A lone tryptophan sits on a helix of the target, a eukaryotic cytochrome b5 heme-binding domain-containing protein, at a site that mixes aromatic rings with lysines. The binder is an antibody Fv whose heavy-chain CDR-H3 and light-chain CDR-L1 loops both reach this tryptophan.

Target sequence: MEFTPAQLIQYNGTDPSKPIYVAIKGRVFDVTTGKSFYGPGGAYAMFAGKDASRALAKMSKNDDDVTPSLDGLTEKEMGVLSDWEKKFEAKYPVVGRVV

Starting design: VH: EVQLVESGGGLVQPGGSLRLSCVASGFDFRYSIMNWVRQAPGKGLEWLSYIHHNSRYTYYADSVKGRFTISRDNAKNSMYLQMNSLRAEDTAVYYCVRNILVEILGVPDPVLGSWGQGTLVTVSS VL: DIVMTQSPLSLPVTPGEPASISCRSSQSLYLLRLNELDWYLQKPGQSPQLLIYLASNRASGVPDRFSGSGSGTDFTLKISRVEAEDVGVYYCMQNYKLPTFGQGTRLEIK

Predicted starting complex, target first:
Amino acid sequence: MEFTPAQLIQYNGTDPSKPIYVAIKGRVFDVTTGKSFYGPGGAYAMFAGKDASRALAKMSKNDDDVTPSLDGLTEKEMGVLSDWEKKFEAKYPVVGRVV
Amino acid sequence: EVQLVESGGGLVQPGGSLRLSCVASGFDFRYSIMNWVRQAPGKGLEWLSYIHHNSRYTYYADSVKGRFTISRDNAKNSMYLQMNSLRAEDTAVYYCVRNILVEILGVPDPVLGSWGQGTLVTVSS
Amino acid sequence: DIVMTQSPLSLPVTPGEPASISCRSSQSLYLLRLNELDWYLQKPGQSPQLLIYLASNRASGVPDRFSGSGSGTDFTLKISRVEAEDVGVYYCMQNYKLPTFGQGTRLEIK
Repeated sequence: MEFTPAQLIQYNGTDPSKPIYVAIKGRVFDVTTGKSFYGPGGAYAMFAGKDASRALAKMSKNDDDVTPSLDGLTEKEMGVLSDWEKKFEAKYPVVGRVV
Repeated sequence: EVQLVESGGGLVQPGGSLRLSCVASGFDFRYSIMNWVRQAPGKGLEWLSYIHHNSRYTYYADSVKGRFTISRDNAKNSMYLQMNSLRAEDTAVYYCVRNILVEILGVPDPVLGSWGQGTLVTVSS
Repeated sequence: DIVMTQSPLSLPVTPGEPASISCRSSQSLYLLRLNELDWYLQKPGQSPQLLIYLASNRASGVPDRFSGSGSGTDFTLKISRVEAEDVGVYYCMQNYKLPTFGQGTRLEIK
């Protein structure tokens, strides 16, 4: 399934009838079982409905870092992002891609 | 208080079928990852299957893939294990297990946290 | 599959003495600066219970005489002073991929 950024934001947990999605390197993960973290009021709610690649690479919860941009990331930060991908792949279903 | 109550165990012949149930309370079942884990008499633990918030996302150990089907009914706070083509090796206590969510060093992680009392399945001629 | 190997498989201990249980994985469990290794205790006649998660973190209600350590492929559970209530079978489990358990270590009072 393919999502535009505008479509993806609809899955940010604000509509309880919809699942919660987070994108990492363009892959969209269903994180609904992580609602306590990614849903409204959760510690990682800023990631819901967005591509969180840069924020995860930097271990950042700053809203300005919640973007798909990998520009200027160090080798260590790219390694951290790769590890987040492995963790999400092991714990959450992939439901599509951002286009 | 979290409670997980398994039922449906019993004696069944090889090649037979059995359906286990787990009724949950004390947490929001709709958003929890649920698991089945078994333990043969006098033996260790074996993880069998888990299911995400809906029945579409299911995962199985190789030992039961194709024979067992995990499912859930969120309206009834219930999880099920349909066991087909049963073998003597499937004789075990079957546990319903709920994941809990933890966070260490800014990394959230699901962990097998809450276990039911188990239900015994005996496969014998 | 990731194979988890425990030693010893049987561990008789004098009350008040320390105990140590080893767990080895067939591949590294290290991810995001954490190790995807959990420990469970099954007391006689009871369901398993979570004891240690992510190699070194005690679950709620677990006494501080229990500690976990290790990284990568080698992990250790220690009990600083064994009490009678600690009798049971201890399991390590990897959660790096689909879960697999070690064979268990039976701790008994001698």

Every structure and outcome here comes from computational prediction, and none is measured. Residues are numbered sequentially along each chain rather than by an antibody scheme. Binder residues are marked heavy-chain or light-chain, and unmarked residues belong to the target. Each trial mutates the best design so far and is compared with it.

## Trial 1

After heavy-chain L101R and L105V, is binding up, down or flat?

Prediction: Sharply down. In the starting design, heavy-chain L101 rests against target F37, while heavy-chain L105 has no steady partner. The variant cannot be placed reliably, so its contacts are unknown. A long, positive arginine may be unwelcome at this lysine-rich site, but its effect cannot be separated from the valine's. The starting design stays.

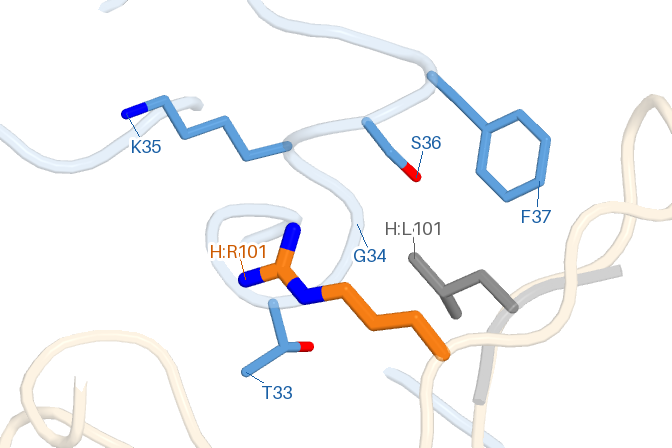
Heavy-chain L101R near target T33, K35 and F37, with the old side chain gray, the new one orange and target residues blue. The close-ups each come from a single predicted structure, whose polar contacts are dashed; some don't hold up in repeat predictions, and the text doesn't count them.

## Trial 2

If we swap in heavy-chain Y57Q and D109N, does the binder hold the target any differently?

Prediction: Yes, it loses much of its hold. Heavy-chain Y57 lies against target P93 and V95, and heavy-chain D109 forms a salt bridge with K87. No dependable pose emerges for the variant. Glutamine lacks the ring and asparagine lacks the charge, so either could account for the loss. Neither is kept.

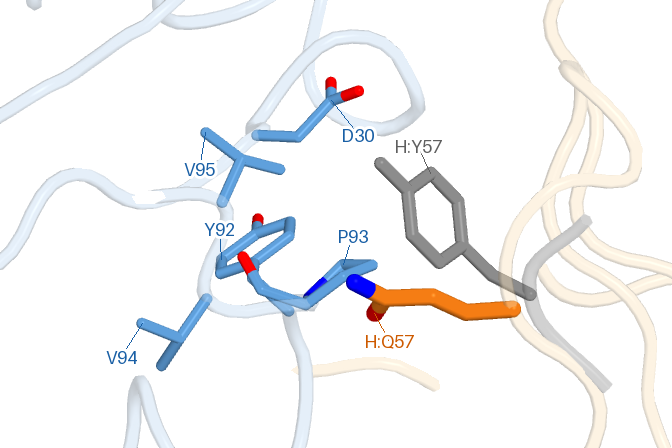
Heavy-chain Y57Q, laid onto the earlier design's pose, near target P93 and V95.

## Trial 3

Do heavy-chain I33L and L101I strengthen binding?

Prediction: No, binding gets weaker. Heavy-chain I33 contacts target T33, and heavy-chain L101 contacts F37. Both mutations preserve size and hydrophobicity while moving a branch point, which suggests that shape matters in at least one place. The variant's placement is too uncertain to say which, and the pair is dropped.

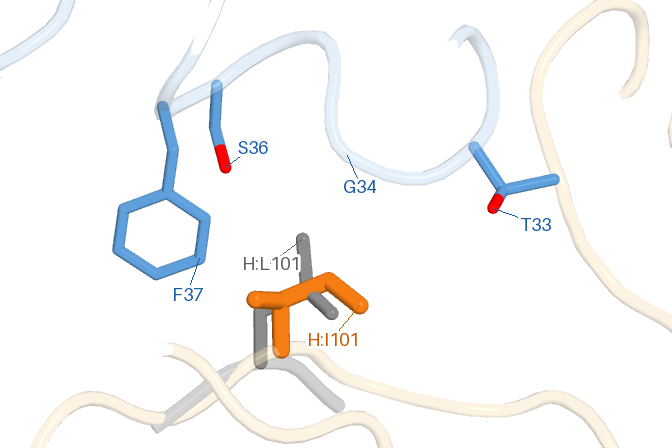
Heavy-chain L101I beside target T33, S36 and F37.

## Trial 4

Is the variant with heavy-chain H53N and L105F a poorer binder than the best design so far?

Prediction: Yes, a poorer binder. Heavy-chain N53 still sits against target T32 and T33 but lacks the histidine's hydrogen bond to D30, perhaps because its reach is shorter. Heavy-chain F105 only grazes M59, and heavy-chain P108 loses contact with W84. Either lost interaction could contribute, and both mutations are discarded.

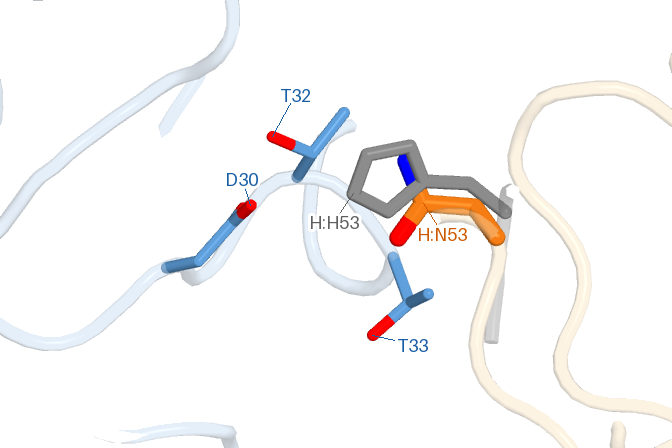
Heavy-chain H53N with target D30, T32 and T33.

## Trial 5

Following heavy-chain I33V and L101E, how does binding compare with that of the best design so far?

Prediction: The variant binds better. The smaller heavy-chain V33 keeps the contact with target T33. Heavy-chain E101 rests on F37, as the leucine does, and adds a salt bridge to K91. Glutamate plausibly suits this spot because its methylenes can meet the ring while its carboxylate reaches the lysine, though the valine may also help.

A backbone hydrogen bond to K91 appears at heavy-chain P108 as one disappears at light-chain N95. Both mutations are carried forward.

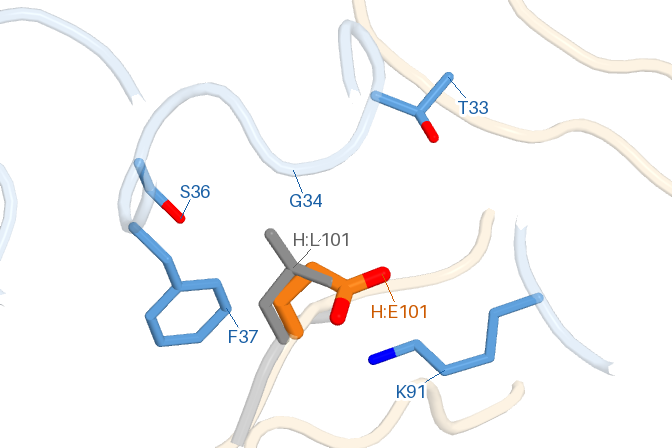
Heavy-chain L101E with target T33, F37 and K91.

## Trial 6

Does binding go up, go down or stay flat after heavy-chain Y31S and Y50W?

Prediction: Down. Heavy-chain Y31 spans target T32 and K35, whereas serine reaches only K35. Heavy-chain Y50 hydrogen-bonds to the backbone of A90, whereas tryptophan merely brushes K91. A new salt bridge from heavy-chain D28 to K35 apparently fails to compensate. The trial 5 design stays.

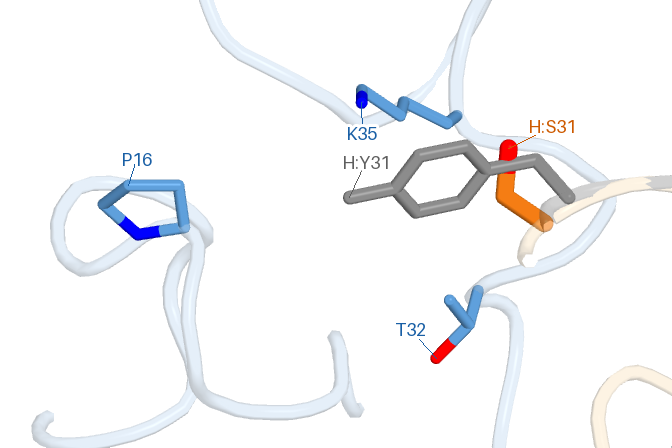
Heavy-chain Y31S near target P16, T32 and K35.

## Trial 7

With heavy-chain Y31Q and light-chain L31N swapped in, does the hold on the target change?

Prediction: Yes, it loosens greatly. Besides the tyrosine over target T32 and K35, this pair replaces light-chain L31, which lies along D83, K86 and K87. Even charged residues have carbon stems that a hydrophobic neighbor can cover, and polar amides may do that poorly. Without a trustworthy pose this remains a guess. Neither mutation is retained.

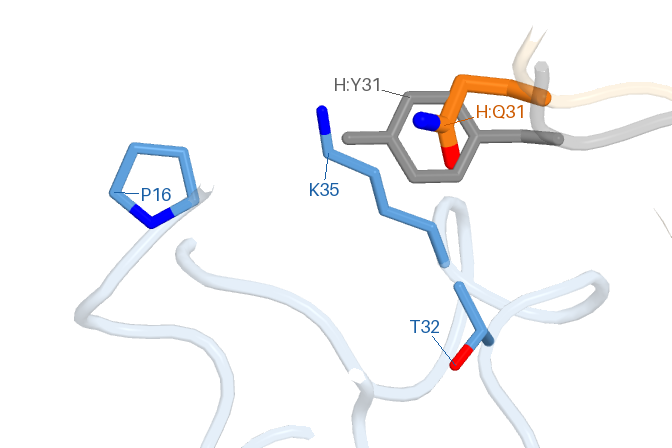
Heavy-chain Y31Q, overlaid on the earlier design's pose, near target P16, T32 and K35.

## Trial 8

Do heavy-chain Y59L and light-chain L32S strengthen the binder's grip?

Prediction: No, it becomes much weaker. Heavy-chain Y59 only skims target P93, but light-chain L32 nestles against D83, K87 and the tryptophan, W84. A small, polar serine would cover less of that surface, making it the likelier cause, although the variant's contacts cannot be established. The pair is set aside.

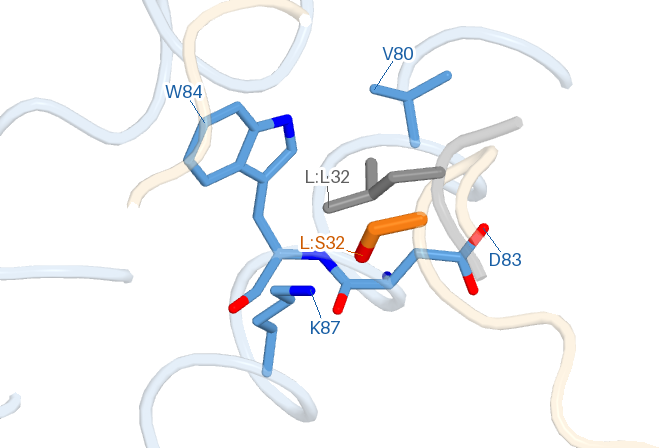
Light-chain L32S with target V80, D83, W84 and K87.

## Trial 9

Do heavy-chain Y31F and light-chain R33L make a poorer binder than the best design so far?

Prediction: Yes, a poorer one. Heavy-chain F31 preserves the contacts with target T32 and K35. Light-chain L33 gives up the arginine's faint touch on M59, and elsewhere heavy-chain E103 stops packing against Y44 while heavy-chain V107 picks up K87. These small shifts do not clearly explain the result. Both mutations are dropped.

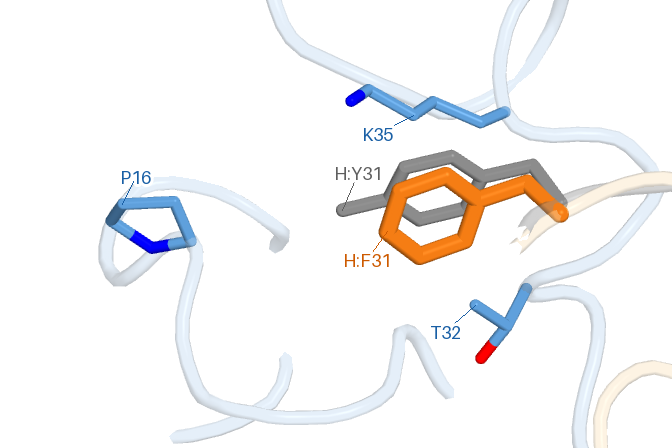
Heavy-chain Y31F beside target P16, T32 and K35.

## Trial 10

After heavy-chain S32Y and H53T, how does the binder compare with the best design so far?

Prediction: It binds far worse. Heavy-chain T53 loses the hydrogen bond to target D30 and hardly reaches T32 and T33. Heavy-chain Y32 finds no steady partner, where serine brushes T33. Hydrogen bonds from heavy-chain Y50 and H52 to the target backbone also vanish. As in trial 4, a shorter replacement for heavy-chain H53 misses D30, suggesting that reach matters. Neither mutation is kept.

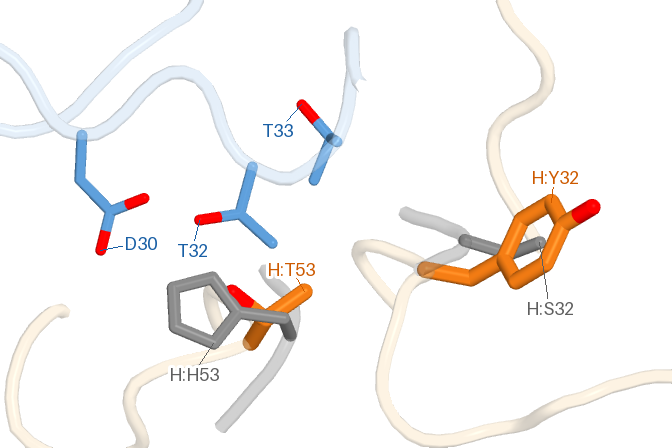
Heavy-chain H53T and S32Y with target D30, T32 and T33.

## Trial 11

With light-chain L31M and L32I, is binding up, down or flat?

Prediction: Far down. Light-chain M31 still meets target D83, K86 and K87, and light-chain I32 keeps D83, W84 and K87 while adding M59. Heavy-chain H53 loses its packing against D30, but the contacts do not account for so large a fall. Touching the same residues need not mean fitting them equally well. The trial 5 design remains.

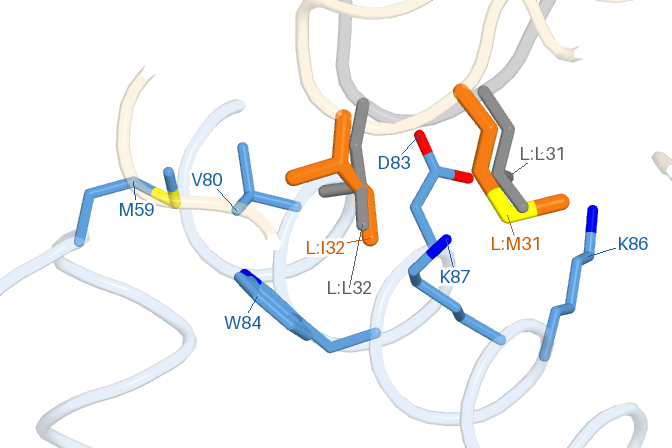
Light-chain L32I and L31M with target M59, D83, W84, K86 and K87.

## Trial 12

If we introduce heavy-chain Y57R and P108L, does the binder hold on any differently?

Prediction: Yes, far less well. Heavy-chain P108 fits against three target aromatics, F37, Y44 and W84, and heavy-chain Y57 covers P93 and V95. Proline both stacks well on aromatic rings and restrains a loop, so leucine may cost shape as well as contact. The arginine could also be responsible, and the variant has no reliable pose to settle it. Both are discarded.

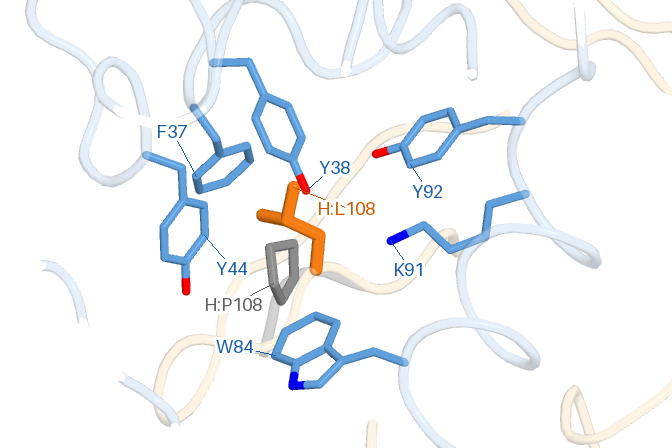
Heavy-chain P108L among target F37, Y44, W84 and K91.

## Trial 13

Do light-chain L32F and Y96G strengthen binding?

Prediction: No, they weaken it greatly. Light-chain L32 sits against target D83, W84 and K87, while light-chain Y96 just reaches K86 and A90. Phenylalanine may be too bulky beside the helix, and glycine may loosen CDR-L3, but the variant's position is too uncertain to check either idea. Neither goes forward.

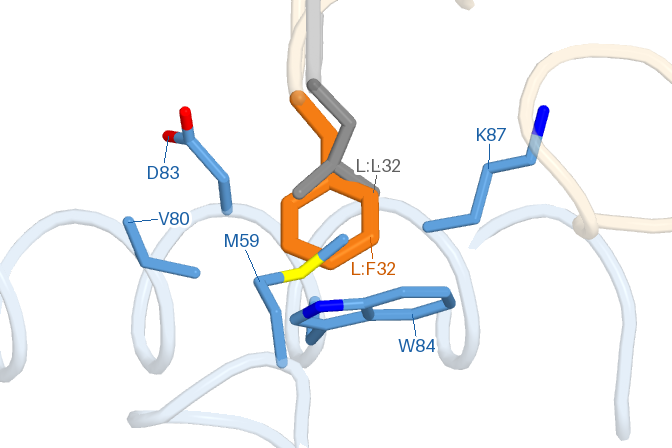
Light-chain L32F, placed on the earlier design's pose, near target D83, W84 and K87.

## Trial 14

Is the variant with heavy-chain D28E and light-chain Y96L a poorer binder than the best design so far?

Prediction: No, it is a better binder. Heavy-chain D28 has no steady contact in the trial 5 design, whereas glutamate forms a salt bridge with target K35. Aspartate makes that bridge in trial 6, so the extra methylene may simply ease the reach. Heavy-chain R30 also gains a hydrogen bond to the backbone of P16.

Light-chain L96 stays peripheral, brushing A90 and K91 instead of K86 and A90. The mutations cannot be credited separately, and both are carried forward.

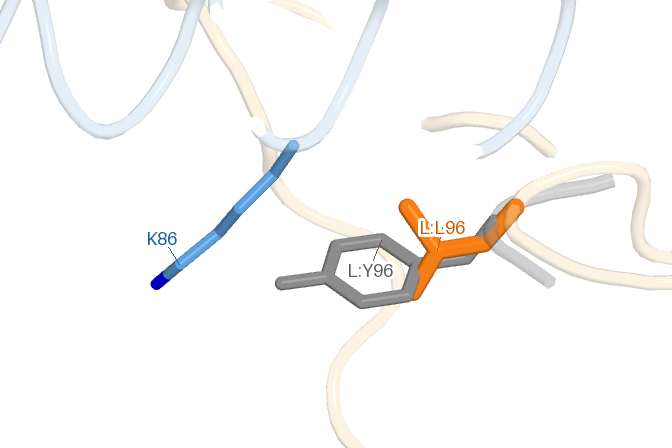
Light-chain Y96L near target K86.

## Trial 15

Following heavy-chain E103L and P108L, how does the variant compare with the best design so far?

Prediction: It binds much worse. Heavy-chain L103 still lies against target F37 and Y44 but cannot make glutamate's hydrogen bond to Y44. Heavy-chain L108 keeps F37 and meets Y38, while leaving Y44 and W84. New backbone hydrogen bonds to K91 and Y44 seem not to make up for the altered fit among the aromatics. The trial 14 design stays.

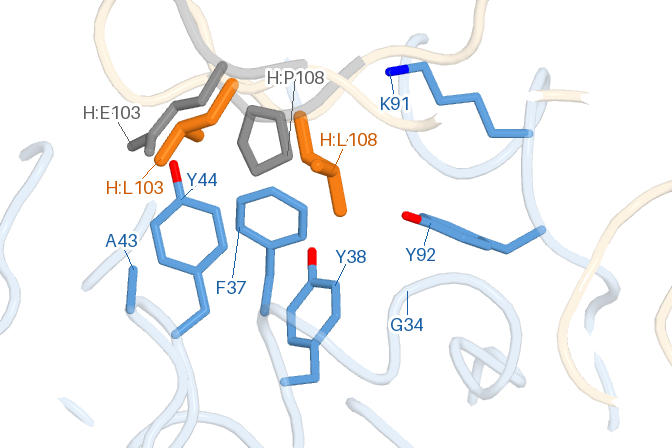
Heavy-chain P108L and E103L with target F37, Y38, Y44 and K91.

## Trial 16

Is binding up, down or flat after heavy-chain R30S and Y31F?

Prediction: Steeply down. Heavy-chain S30 loses the arginine's hydrogen bond to the backbone of target P16, while heavy-chain F31 again keeps T32 and K35. Both trials containing heavy-chain Y31F fare worse, hinting that the hydroxyl matters, but no contact shows why and neither trial isolates it. The pair is dropped.

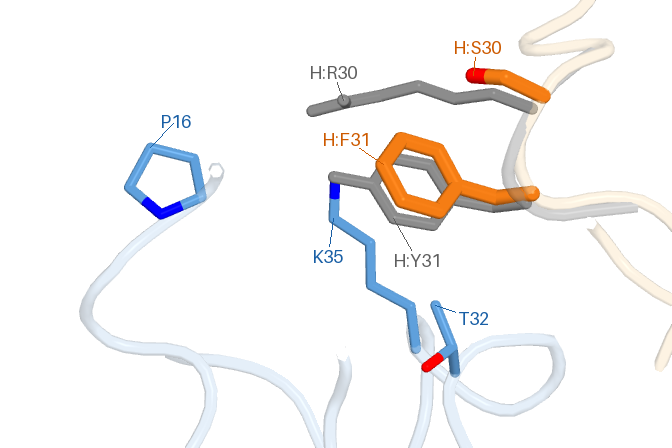
Heavy-chain Y31F and R30S near target P16, T32 and K35.

## Trial 17

Does swapping in heavy-chain Y57I and L105Y change the binder's hold?

Prediction: Yes, much of it is lost. Heavy-chain I57 keeps target P93 but misses V95, plausibly because it spans less than a ring. Heavy-chain Y105 loses the leucine's glancing contact with M59. The hydrogen bond from heavy-chain R30 to P16 and the packing of heavy-chain E103 against Y44 also disappear. Neither mutation is retained.

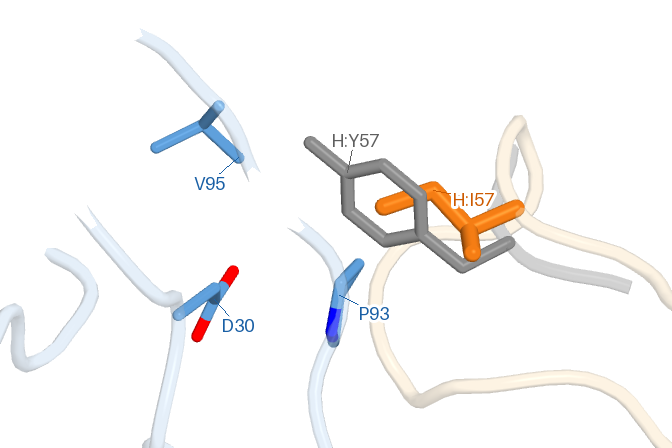
Heavy-chain Y57I with target D30, P93 and V95.

## Trial 18

Do heavy-chain S55D and P110F strengthen the hold on the target?

Prediction: Yes, they strengthen binding. Heavy-chain P110 contacts only target K91, whereas phenylalanine reaches T33, F37, K91 and Y92. Heavy-chain D109 and light-chain E36 each gain a salt bridge to K91. In exchange, heavy-chain Y50 and H52 lose their hydrogen bonds to the target backbone, and heavy-chain E103 leaves F37.

Heavy-chain position 55 has no steady contact before or after, so a ring filling space beside the target's aromatics is the likelier explanation, though the added negative charge may help. Both mutations are kept.

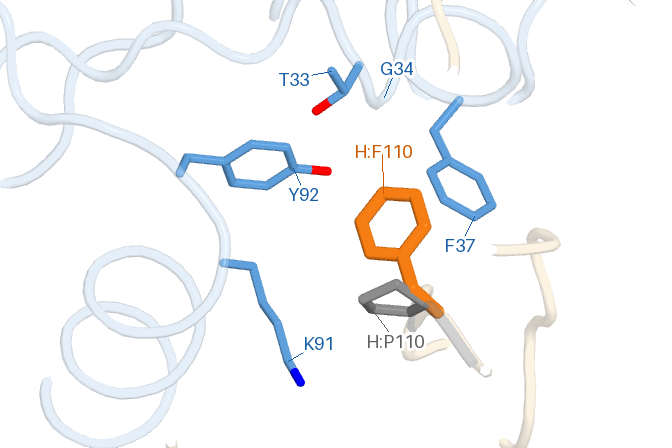
Heavy-chain P110F with target T33, F37, K91 and Y92.

## The resulting design

The best design overall comes from trial 18 and is predicted to bind far better than the start. It carries heavy-chain D28E, I33V, S55D, L101E and P110F, with light-chain Y96L.

Final design: VH: EVQLVESGGGLVQPGGSLRLSCVASGFEFRYSVMNWVRQAPGKGLEWLSYIHHNDRYTYYADSVKGRFTISRDNAKNSMYLQMNSLRAEDTAVYYCVRNIEVEILGVPDFVLGSWGQGTLVTVSS VL: DIVMTQSPLSLPVTPGEPASISCRSSQSLYLLRLNELDWYLQKPGQSPQLLIYLASNRASGVPDRFSGSGSGTDFTLKISRVEAEDVGVYYCMQNLKLPTFGQGTRLEIK

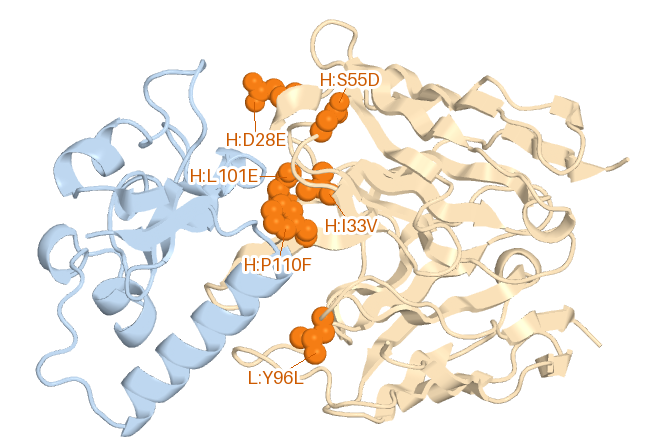
The final complex, with the target pale blue, the binder pale orange and side chains that differ from the start as orange spheres.

## What this target wants

Because every mutation comes paired with another, preferences at single positions are inferences. At the center, the predictions favor rings against the target's aromatics: heavy-chain P108 on F37, Y44 and W84, and heavy-chain F110 on F37 and Y92. They also favor leucines at light-chain positions 31 and 32, along the helix bearing W84.

Around this core, they favor acids facing the lysines. Heavy-chain E28 pairs with K35, while heavy-chain D109 and light-chain E36 each pair with K87 and K91. Heavy-chain E101 rests on F37, although its salt bridge is absent from the final model. Heavy-chain H53 and E103 supply hydrogen bonds to D30 and Y44 respectively, and heavy-chain Y31 and Y57 lay tyrosine rings over the T32 and P93 patches.

The predictions argue against putting arginine at heavy-chain position 101, shortening heavy-chain H53, or replacing heavy-chain P108, those two tyrosines or those two light-chain leucines, even where a similar side chain appears to keep the same contacts.